# Designing a nanobody against an Actinomycetes polymer-forming cytoskeletal protein

The target was a polymer-forming cytoskeletal protein from Actinomycetes.

Target sequence: MRTENGKIENRTTLTEYLQLHGMWVGDCTVTHGAHLQLHGTITGDLTVGKGSTATVHGMVSGHLTAIGRVEVAGMVVGRATGGGLTVARGAHVGR

Starting nanobody, numbered sequentially along the chain: QVQLVESGGGLVQPGGSLRLSCVASGFTFSNTLDNWFRQAPGKEREFVAGVFSFIGYTYYADSVKGRFTVSRDDAKNTVYLQMNSLKPEDTGVYYCKRLSLTTGESLWGQGTQVTVSS

Here is the predicted structure of the unmutated complex.
Amino acid sequence: MRTENGKIENRTTLTEYLQLHGMWVGDCTVTHGAHLQLHGTITGDLTVGKGSTATVHGMVSGHLTAIGRVEVAGMVVGRATGGGLTVARGAHVGR
Amino acid sequence: QVQLVESGGGLVQPGGSLRLSCVASGFTFSNTLDNWFRQAPGKEREFVAGVFSFIGYTYYADSVKGRFTVSRDDAKNTVYLQMNSLKPEDTGVYYCKRLSLTTGESLWGQGTQVTVSS
Repeated sequence: MRTENGKIENRTTLTEYLQLHGMWVGDCTVTHGAHLQLHGTITGDLTVGKGSTATVHGMVSGHLTAIGRVEVAGMVVGRATGGGLTVARGAHVGR
Repeated sequence: QVQLVESGGGLVQPGGSLRLSCVASGFTFSNTLDNWFRQAPGKEREFVAGVFSFIGYTYYADSVKGRFTVSRDDAKNTVYLQMNSLKPEDTGVYYCKRLSLTTGESLWGQGTQVTVSS
């Protein structure tokens, strides 16, 4: 599993396992069976495609679309939608 | 130079309490996301709790909800983890992490040992 403590810029897709403690600048699409463990922040939207997964224990500043399985325990400032979505008790999800 | 130093760990009986501290030194971090993580022997490091500095929003792993509380004292540049109703499965090294929302870089402390056993 790759761990990143810094800033990721100029990427829009994630196709590998990533544990992110830093910042993903812009929109992030998790695809190709990849997994995102988000402990840091995404400044744009997060989309998790079919067959891919994520945990949101940090913040998504935009919207979350969970086609694949996503557990939210942190914060999504925008809306969170999709059949793969699980929102933990106490998590913050906007309208 | 920025450092995070954890303290407050120790040996405690099941059902007991501990309060961990994470003191940051160096330049001020007015816009941060602070996390607590823990690592048991032979296991991967796992998320415990988080707090955003500017809004004070806190959030927790399911395994610790209702038992642990994360808080900040901005004047002391310190993040706390109050651990109540401790269980043997809470045993591990506890780490704090600070993400600067300005720079996008994160920094880890060196950890403090928590052991919960009879």

All structures and binding effects here were predicted by computation, and none was measured.

## CDR2 and CDR3 side chains

The binder with I55V/L99F was predicted to be a weaker hit than the starting design, which stayed as the template. In that template, Ile55 in CDR2 rested on target Met75, and Leu99 in CDR3 lay against target Gly22, Gly40 and Thr41. Valine has less reach and phenylalanine needs more room, but the variant had no reliable pose to show which mattered.

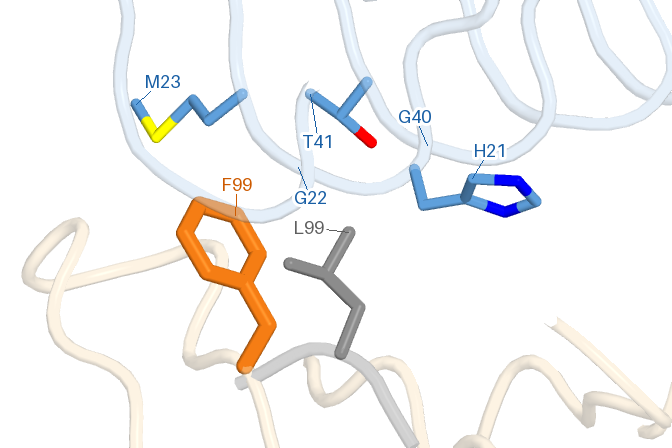
L99F near target Gly22, Gly40 and Thr41, with the old side chain in gray, the new one in orange and target residues in blue. The close-ups each come from a single predicted structure, whose polar contacts are dashed; a bond that most other predictions lack is treated as absent in the text.

With F52H/G104P, computed binding came out weaker than for the template. Phe52 in CDR2 had contacted target Met59 and Met75, while Gly104 in CDR3 only grazed the target around Lys7 and Met23. The new placement was uncertain. Histidine is a more polar partner for methionines, and proline restricts the backbone and removes its NH, so either could have hurt.

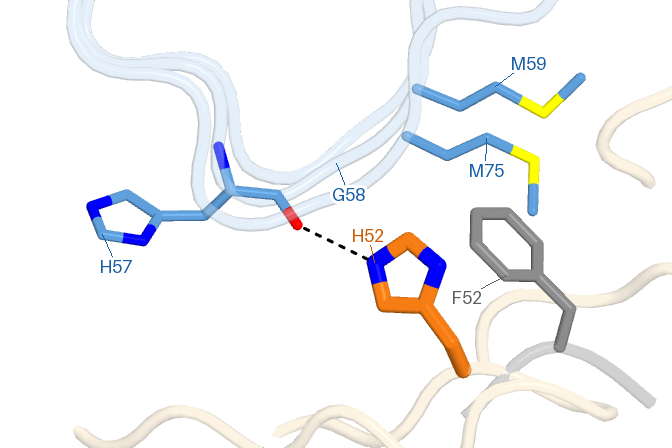
F52H beside target Met59 and Met75.

## CDR1 and the loops beside it

Predicted binding strength for the L33Q/Y57F variant was higher than for the template. Leu33 in CDR1 had hardly reached the target, whereas Gln33 sat against target Gly40 and hydrogen-bonded to Thr41 and the backbone of His39 and Gly40. An amide can satisfy polar groups that leucine cannot.

In CDR2, Phe57 gave up the tyrosine's hydrogen bonds to the backbone of target Gly74, Gly90 and His92, but still touched Gly74, Met75 and His92 and added Ala91. Glutamine looked the likelier source of the gain, though neither mutation was tested alone. Both went into the new template.

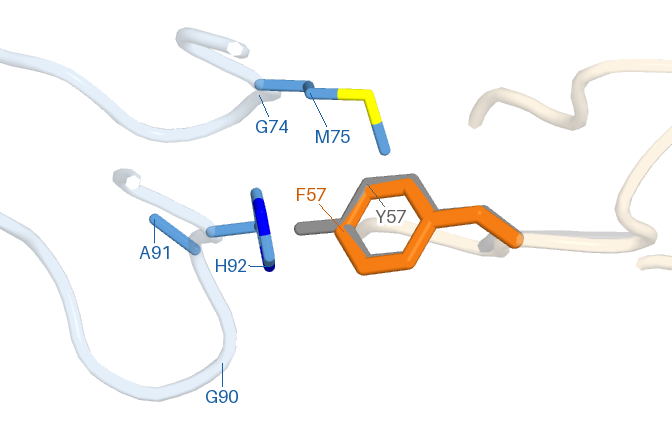
Y57F among target Gly74, Met75, Gly90, Ala91 and His92.

In the G104Q variant, modelled recognition of the target was far poorer than for the new template. Binder Gly104 had only brushed the target, and the variant could not be placed reliably, so the contacts did not explain the drop. The loop may need glycine's small size or its unusual backbone angles.

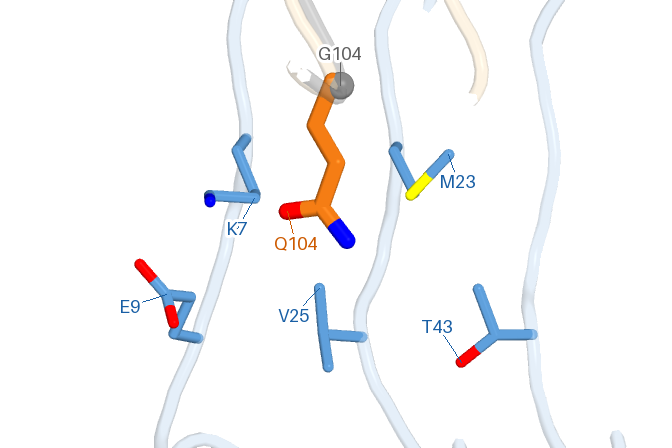
G104Q laid onto the template's pose, near target Lys7 and Met23.

Carrying K97T/L99V, the design was expected to be a much weaker binder than the template. Lys97 in CDR3 had lain against target His21 and hydrogen-bonded to the backbone of His21 and His39, while binder Leu99 covered target Gly22 and Gly40. No dependable pose emerged. Both replacements are shorter and branch close to the backbone, so they may have fallen short of these partners.

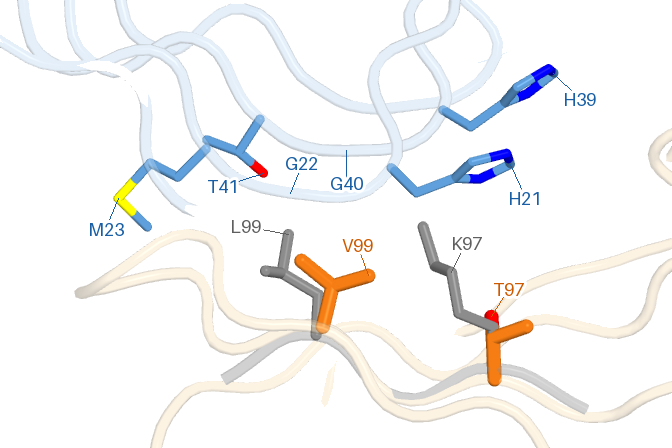
K97T/L99V laid onto the template's pose, beside target His21, Gly22, His39 and Gly40.

Q33S/F57V appeared strongly detrimental to predicted binding, and the template was kept. The model settled on no clear arrangement. Serine was probably too short to reproduce binder Gln33's hydrogen bonds to target His39, Gly40 and Thr41. Valine likewise offered much less surface than the Phe57 ring had spread over target Gly74, Met75, Ala91 and His92.

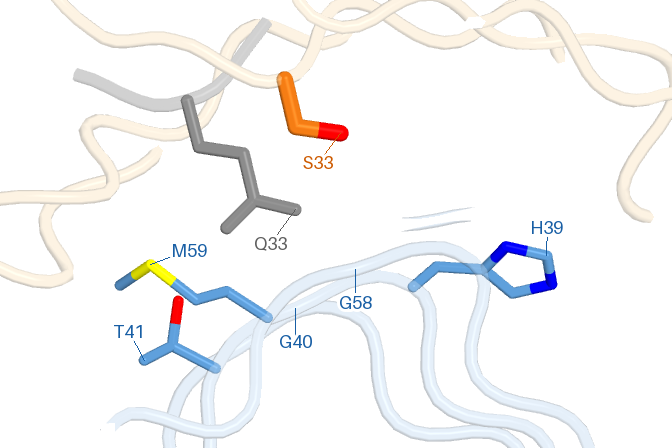
Q33S near target His39, Gly40 and Thr41.

## Along CDR3

The binder with L101F was predicted to be a far stronger hit than the template, and replaced it. Leu101 had touched target Met23 and Thr41; Phe101 kept Thr41 and exchanged Met23 for Met59. Aromatic rings pair well with methionine's polarizable sulfur, which may explain the gain.

Nearby hydrogen bonds also shifted. Binder Lys97 switched from the backbone of target His21 to its side chain, and binder Ser106 traded a bond to the backbone of target Asn5 for one to that of His21.

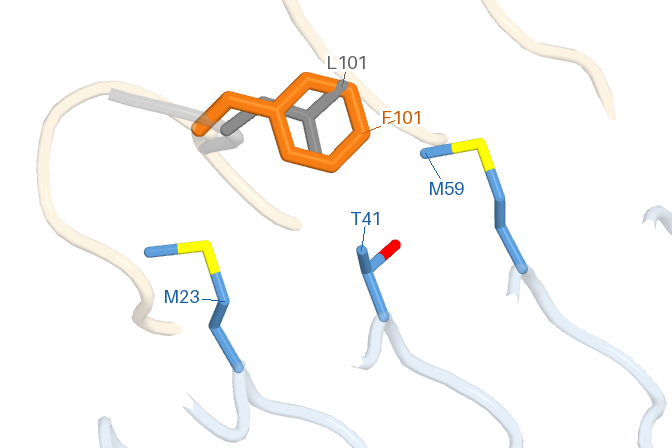
L101F with target Met23, Thr41 and Met59.

With L99S/G104S/S106H, computed binding came out far weaker than for this template. By now binder Gly104 made backbone-to-backbone hydrogen bonds with target Lys7 and Met23, and binder Ser106 paired similarly with target Asn5 while also engaging His21. The variant's pose was unresolved. Larger side chains could have disturbed this close pairing, and Ser99 could have left target Gly22 and Gly40 without their nonpolar cover.

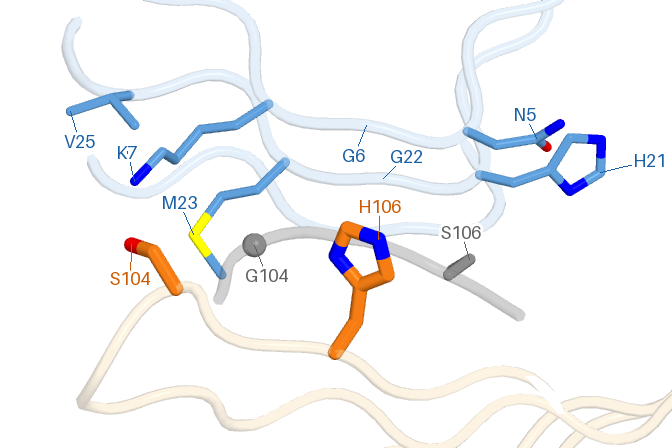
G104S and S106H near target Asn5, Lys7, His21 and Met23.

Modelled binding strength for the F52V/L99F/G104I variant was much lower than for the template. The mutations shrank the side chain facing target Met59 and Met75, enlarged the one over target Gly22 and Gly40, and put a branched residue where the two backbones met. Without a trustworthy structure, their effects could not be separated.

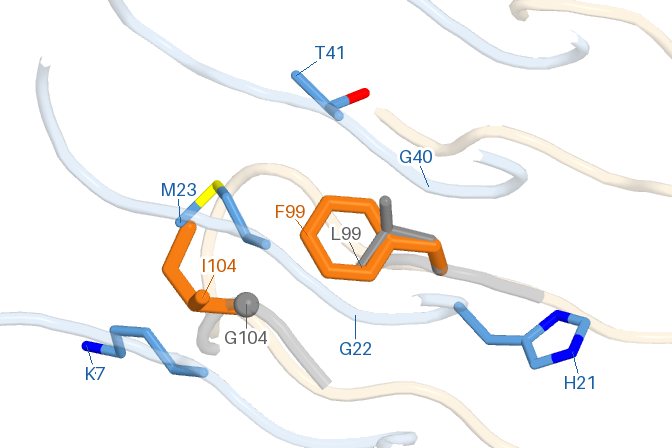
L99F and G104I laid onto the template's pose, near target Lys7, Gly22, Met23 and Gly40.

In the variant with L99F alone, predicted recognition of the target was far poorer than for the template. Phe99 kept target Gly22, lost Gly40 and picked up Met23 and Thr41. Binder Gln33 lost its contact with target Gly40 and its hydrogen bond to Thr41, and binder Gly104 lost its backbone bond to target Lys7.

The ring seemed too bulky to let its neighbours sit properly, and extra CDR2 contacts did not compensate. A larger side chain can touch more of the target and still make the whole interface fit less well.

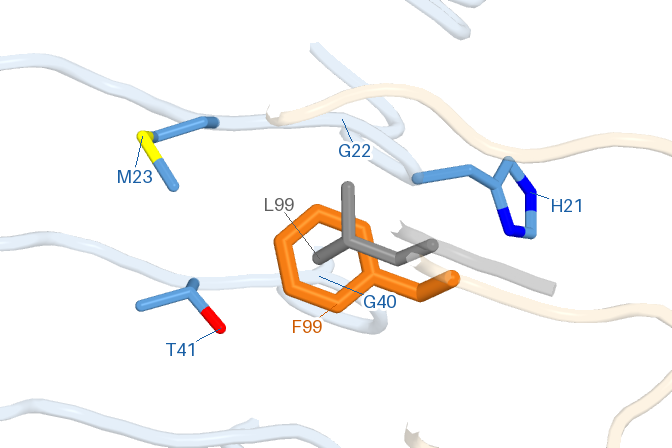
L99F among target Gly22, Met23, Gly40 and Thr41.

## Around target Met59

F54I/I55Y appeared highly detrimental to computed binding relative to the template. In CDR2, Phe54 had leaned on target Met59, but Ile54 made no lasting contact. Tyr55 reached target Met59 and Val77 as well as the Met75 that isoleucine had touched. Losing the ring at 54 may have been the cost, although the contacts alone did not account for so large a drop.

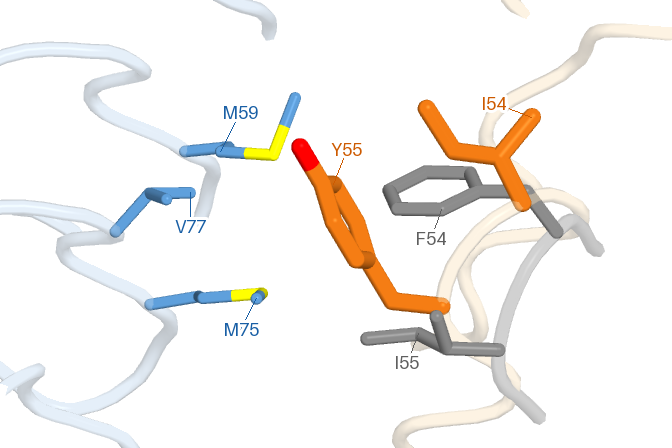
F54I/I55Y beside target Met59, Met75 and Val77.

The binder with F101S was predicted to be a far weaker hit than the template. Where the ring had covered target Thr41 and Met59, serine only skimmed Met23. Binder Phe47 also lost target His57, and binder Lys97 lost its bond to the backbone of target His39. Together with L101F, this suggested that position 101 needed a large nonpolar side chain able to reach target Met59.

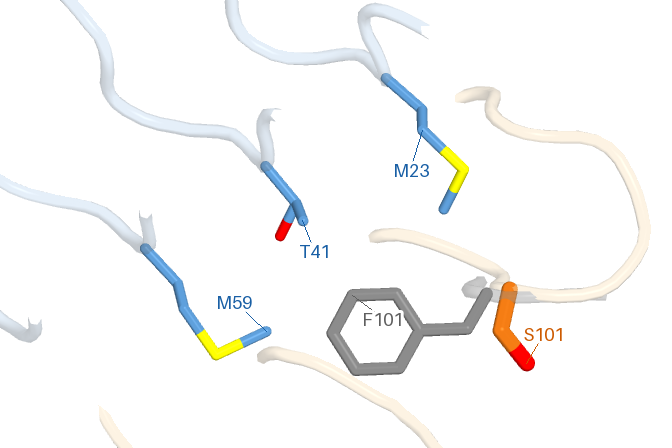
F101S with target Met23, Thr41 and Met59.

## The target's His21 and His39 loops

With K97L, modelled binding came out much weaker than for the template. Lysine had rested on target His21 and hydrogen-bonded to its side chain and to the backbone of target His39. Leucine keeps some hydrocarbon surface but has no amino group to donate those bonds. That was the likely problem, though there was no credible pose to confirm it.

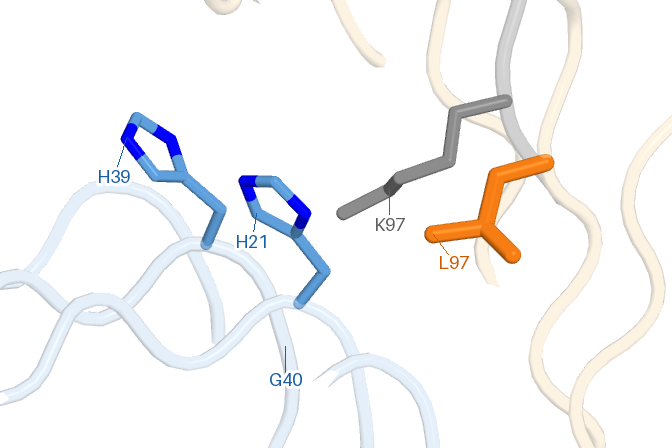
K97L near target His21, His39 and Gly40.

Predicted binding strength for the Q33S/L99F variant was far below the template's. Binder Gln33 and Leu99 had both touched target Gly40, and how their replacements sat remained unclear. L99F had already fared badly alone, so the lesson was only that a smaller residue at 33 did not rescue it.

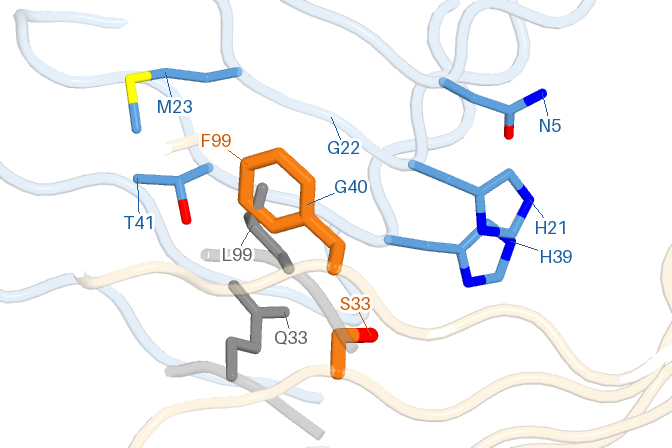
Q33S/L99F around target Gly22, His39, Gly40 and Thr41.

## The target's methionine and glycine patches

In the F52I/I55Y/T102G variant, computed recognition of the target was better, and all three mutations entered the template. Ile52 kept the phenylalanine's contacts with target Met59 and Met75, while Tyr55 extended from Met75 to Met59 and Val77. Binder Phe57 gained contact with target Gly74, and binder Phe54 lost target Met59. Neither residue at CDR3 position 102 touched the target steadily, so any effect there was probably on loop shape.

No single mutation could take the credit. Tyr55 had made the same contacts in F54I/I55Y, where position 54 also lost target Met59, so those shared changes could not explain the opposite outcomes.

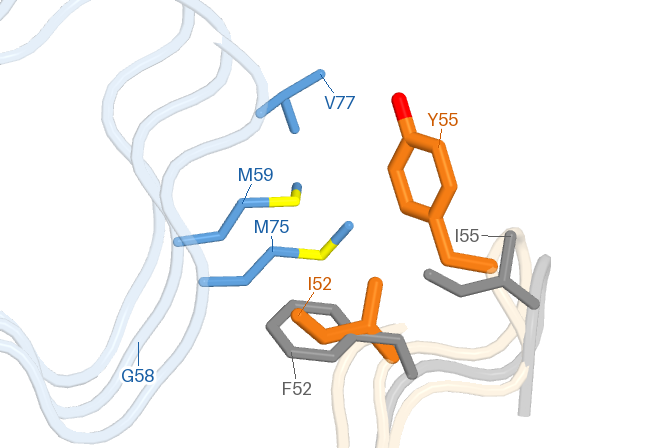
F52I and I55Y beside target Met59, Met75 and Val77.

Carrying I52Y/Y55G/T103S, the design was expected to bind far more weakly than the updated template. Tyr52 kept both target methionines and added hydrogen bonds to the backbone of Gly58 and Met59, but Gly55 retained none of the tyrosine's contacts. Ser103 in CDR3, like threonine, only grazed target Lys7. Binder Gln33 also lost its bond to the target Gly40 backbone, and binder Phe101 lost target Thr41. The new hydrogen bonds apparently could not offset these losses.

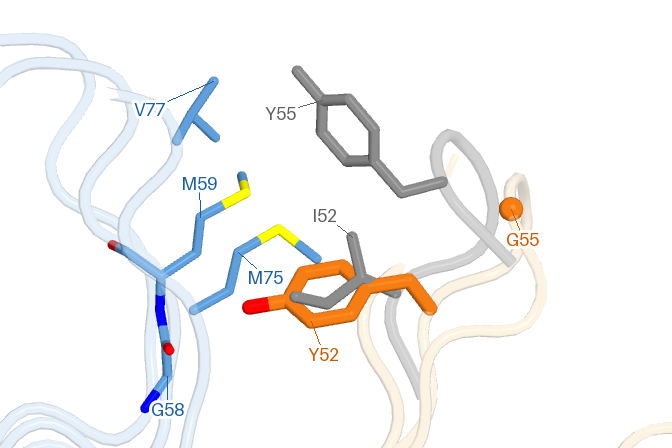
I52Y and Y55G with target Gly58, Met59, Met75 and Val77.

L99S appeared severely detrimental to predicted binding, leaving the template unchanged. Leucine had covered target Gly22 and Gly40, and the serine variant found no convincing pose. Glycines offer a flat backbone surface, so the binder must supply the bulk, and serine was probably too small and polar.

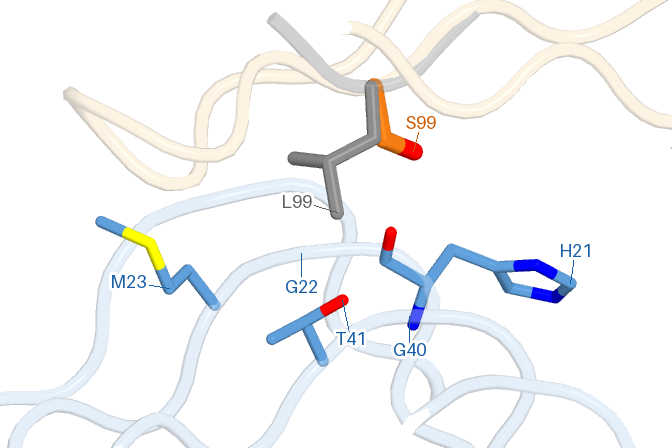
L99S laid onto the template's pose, near target Gly22 and Gly40.

## The whole interface

The best design carried L33Q/F52I/I55Y/Y57F/L101F/T102G. It was predicted to bind far better than the starting nanobody, with a confidently modelled interface.

Final sequence: QVQLVESGGGLVQPGGSLRLSCVASGFTFSNTQDNWFRQAPGKEREFVAGVISFYGFTYYADSVKGRFTVSRDDAKNTVYLQMNSLKPEDTGVYYCKRLSFGTGESLWGQGTQVTVSS

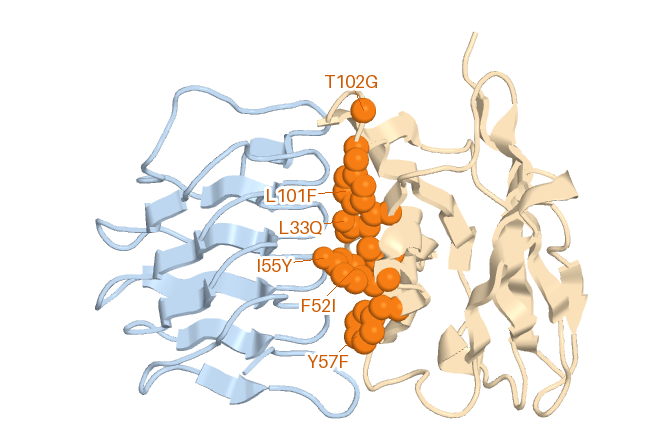
The final complex, with the target in pale blue, the binder in pale orange and side chains that differ from the start as orange spheres.

The predictions favored nonpolar cover for target Met59, Met75 and their neighbours, supplied by binder Ile52, Tyr55, Phe57 and Phe101. The ring at 101 had the clearest individual support, while position 52 did not need to be aromatic.

At the target's His21 and His39 loops, they favored long hydrogen-bonding side chains at binder 33 and 97, glutamine and lysine, beside a medium-sized Leu99. Binder Gly104 and Ser106 paired with the target backbone. Framework residues Phe37, Phe47, Tyr59, Lys65 and Trp108 also made contacts but were never varied.

The clearest things to avoid, by these predictions, were phenylalanine or serine at 99, leucine at 97, serine at 101 and glutamine at 104, where every design that replaced glycine fared worse. Small residues at 33, 55 and 57 were also disfavored, though only tested alongside other mutations.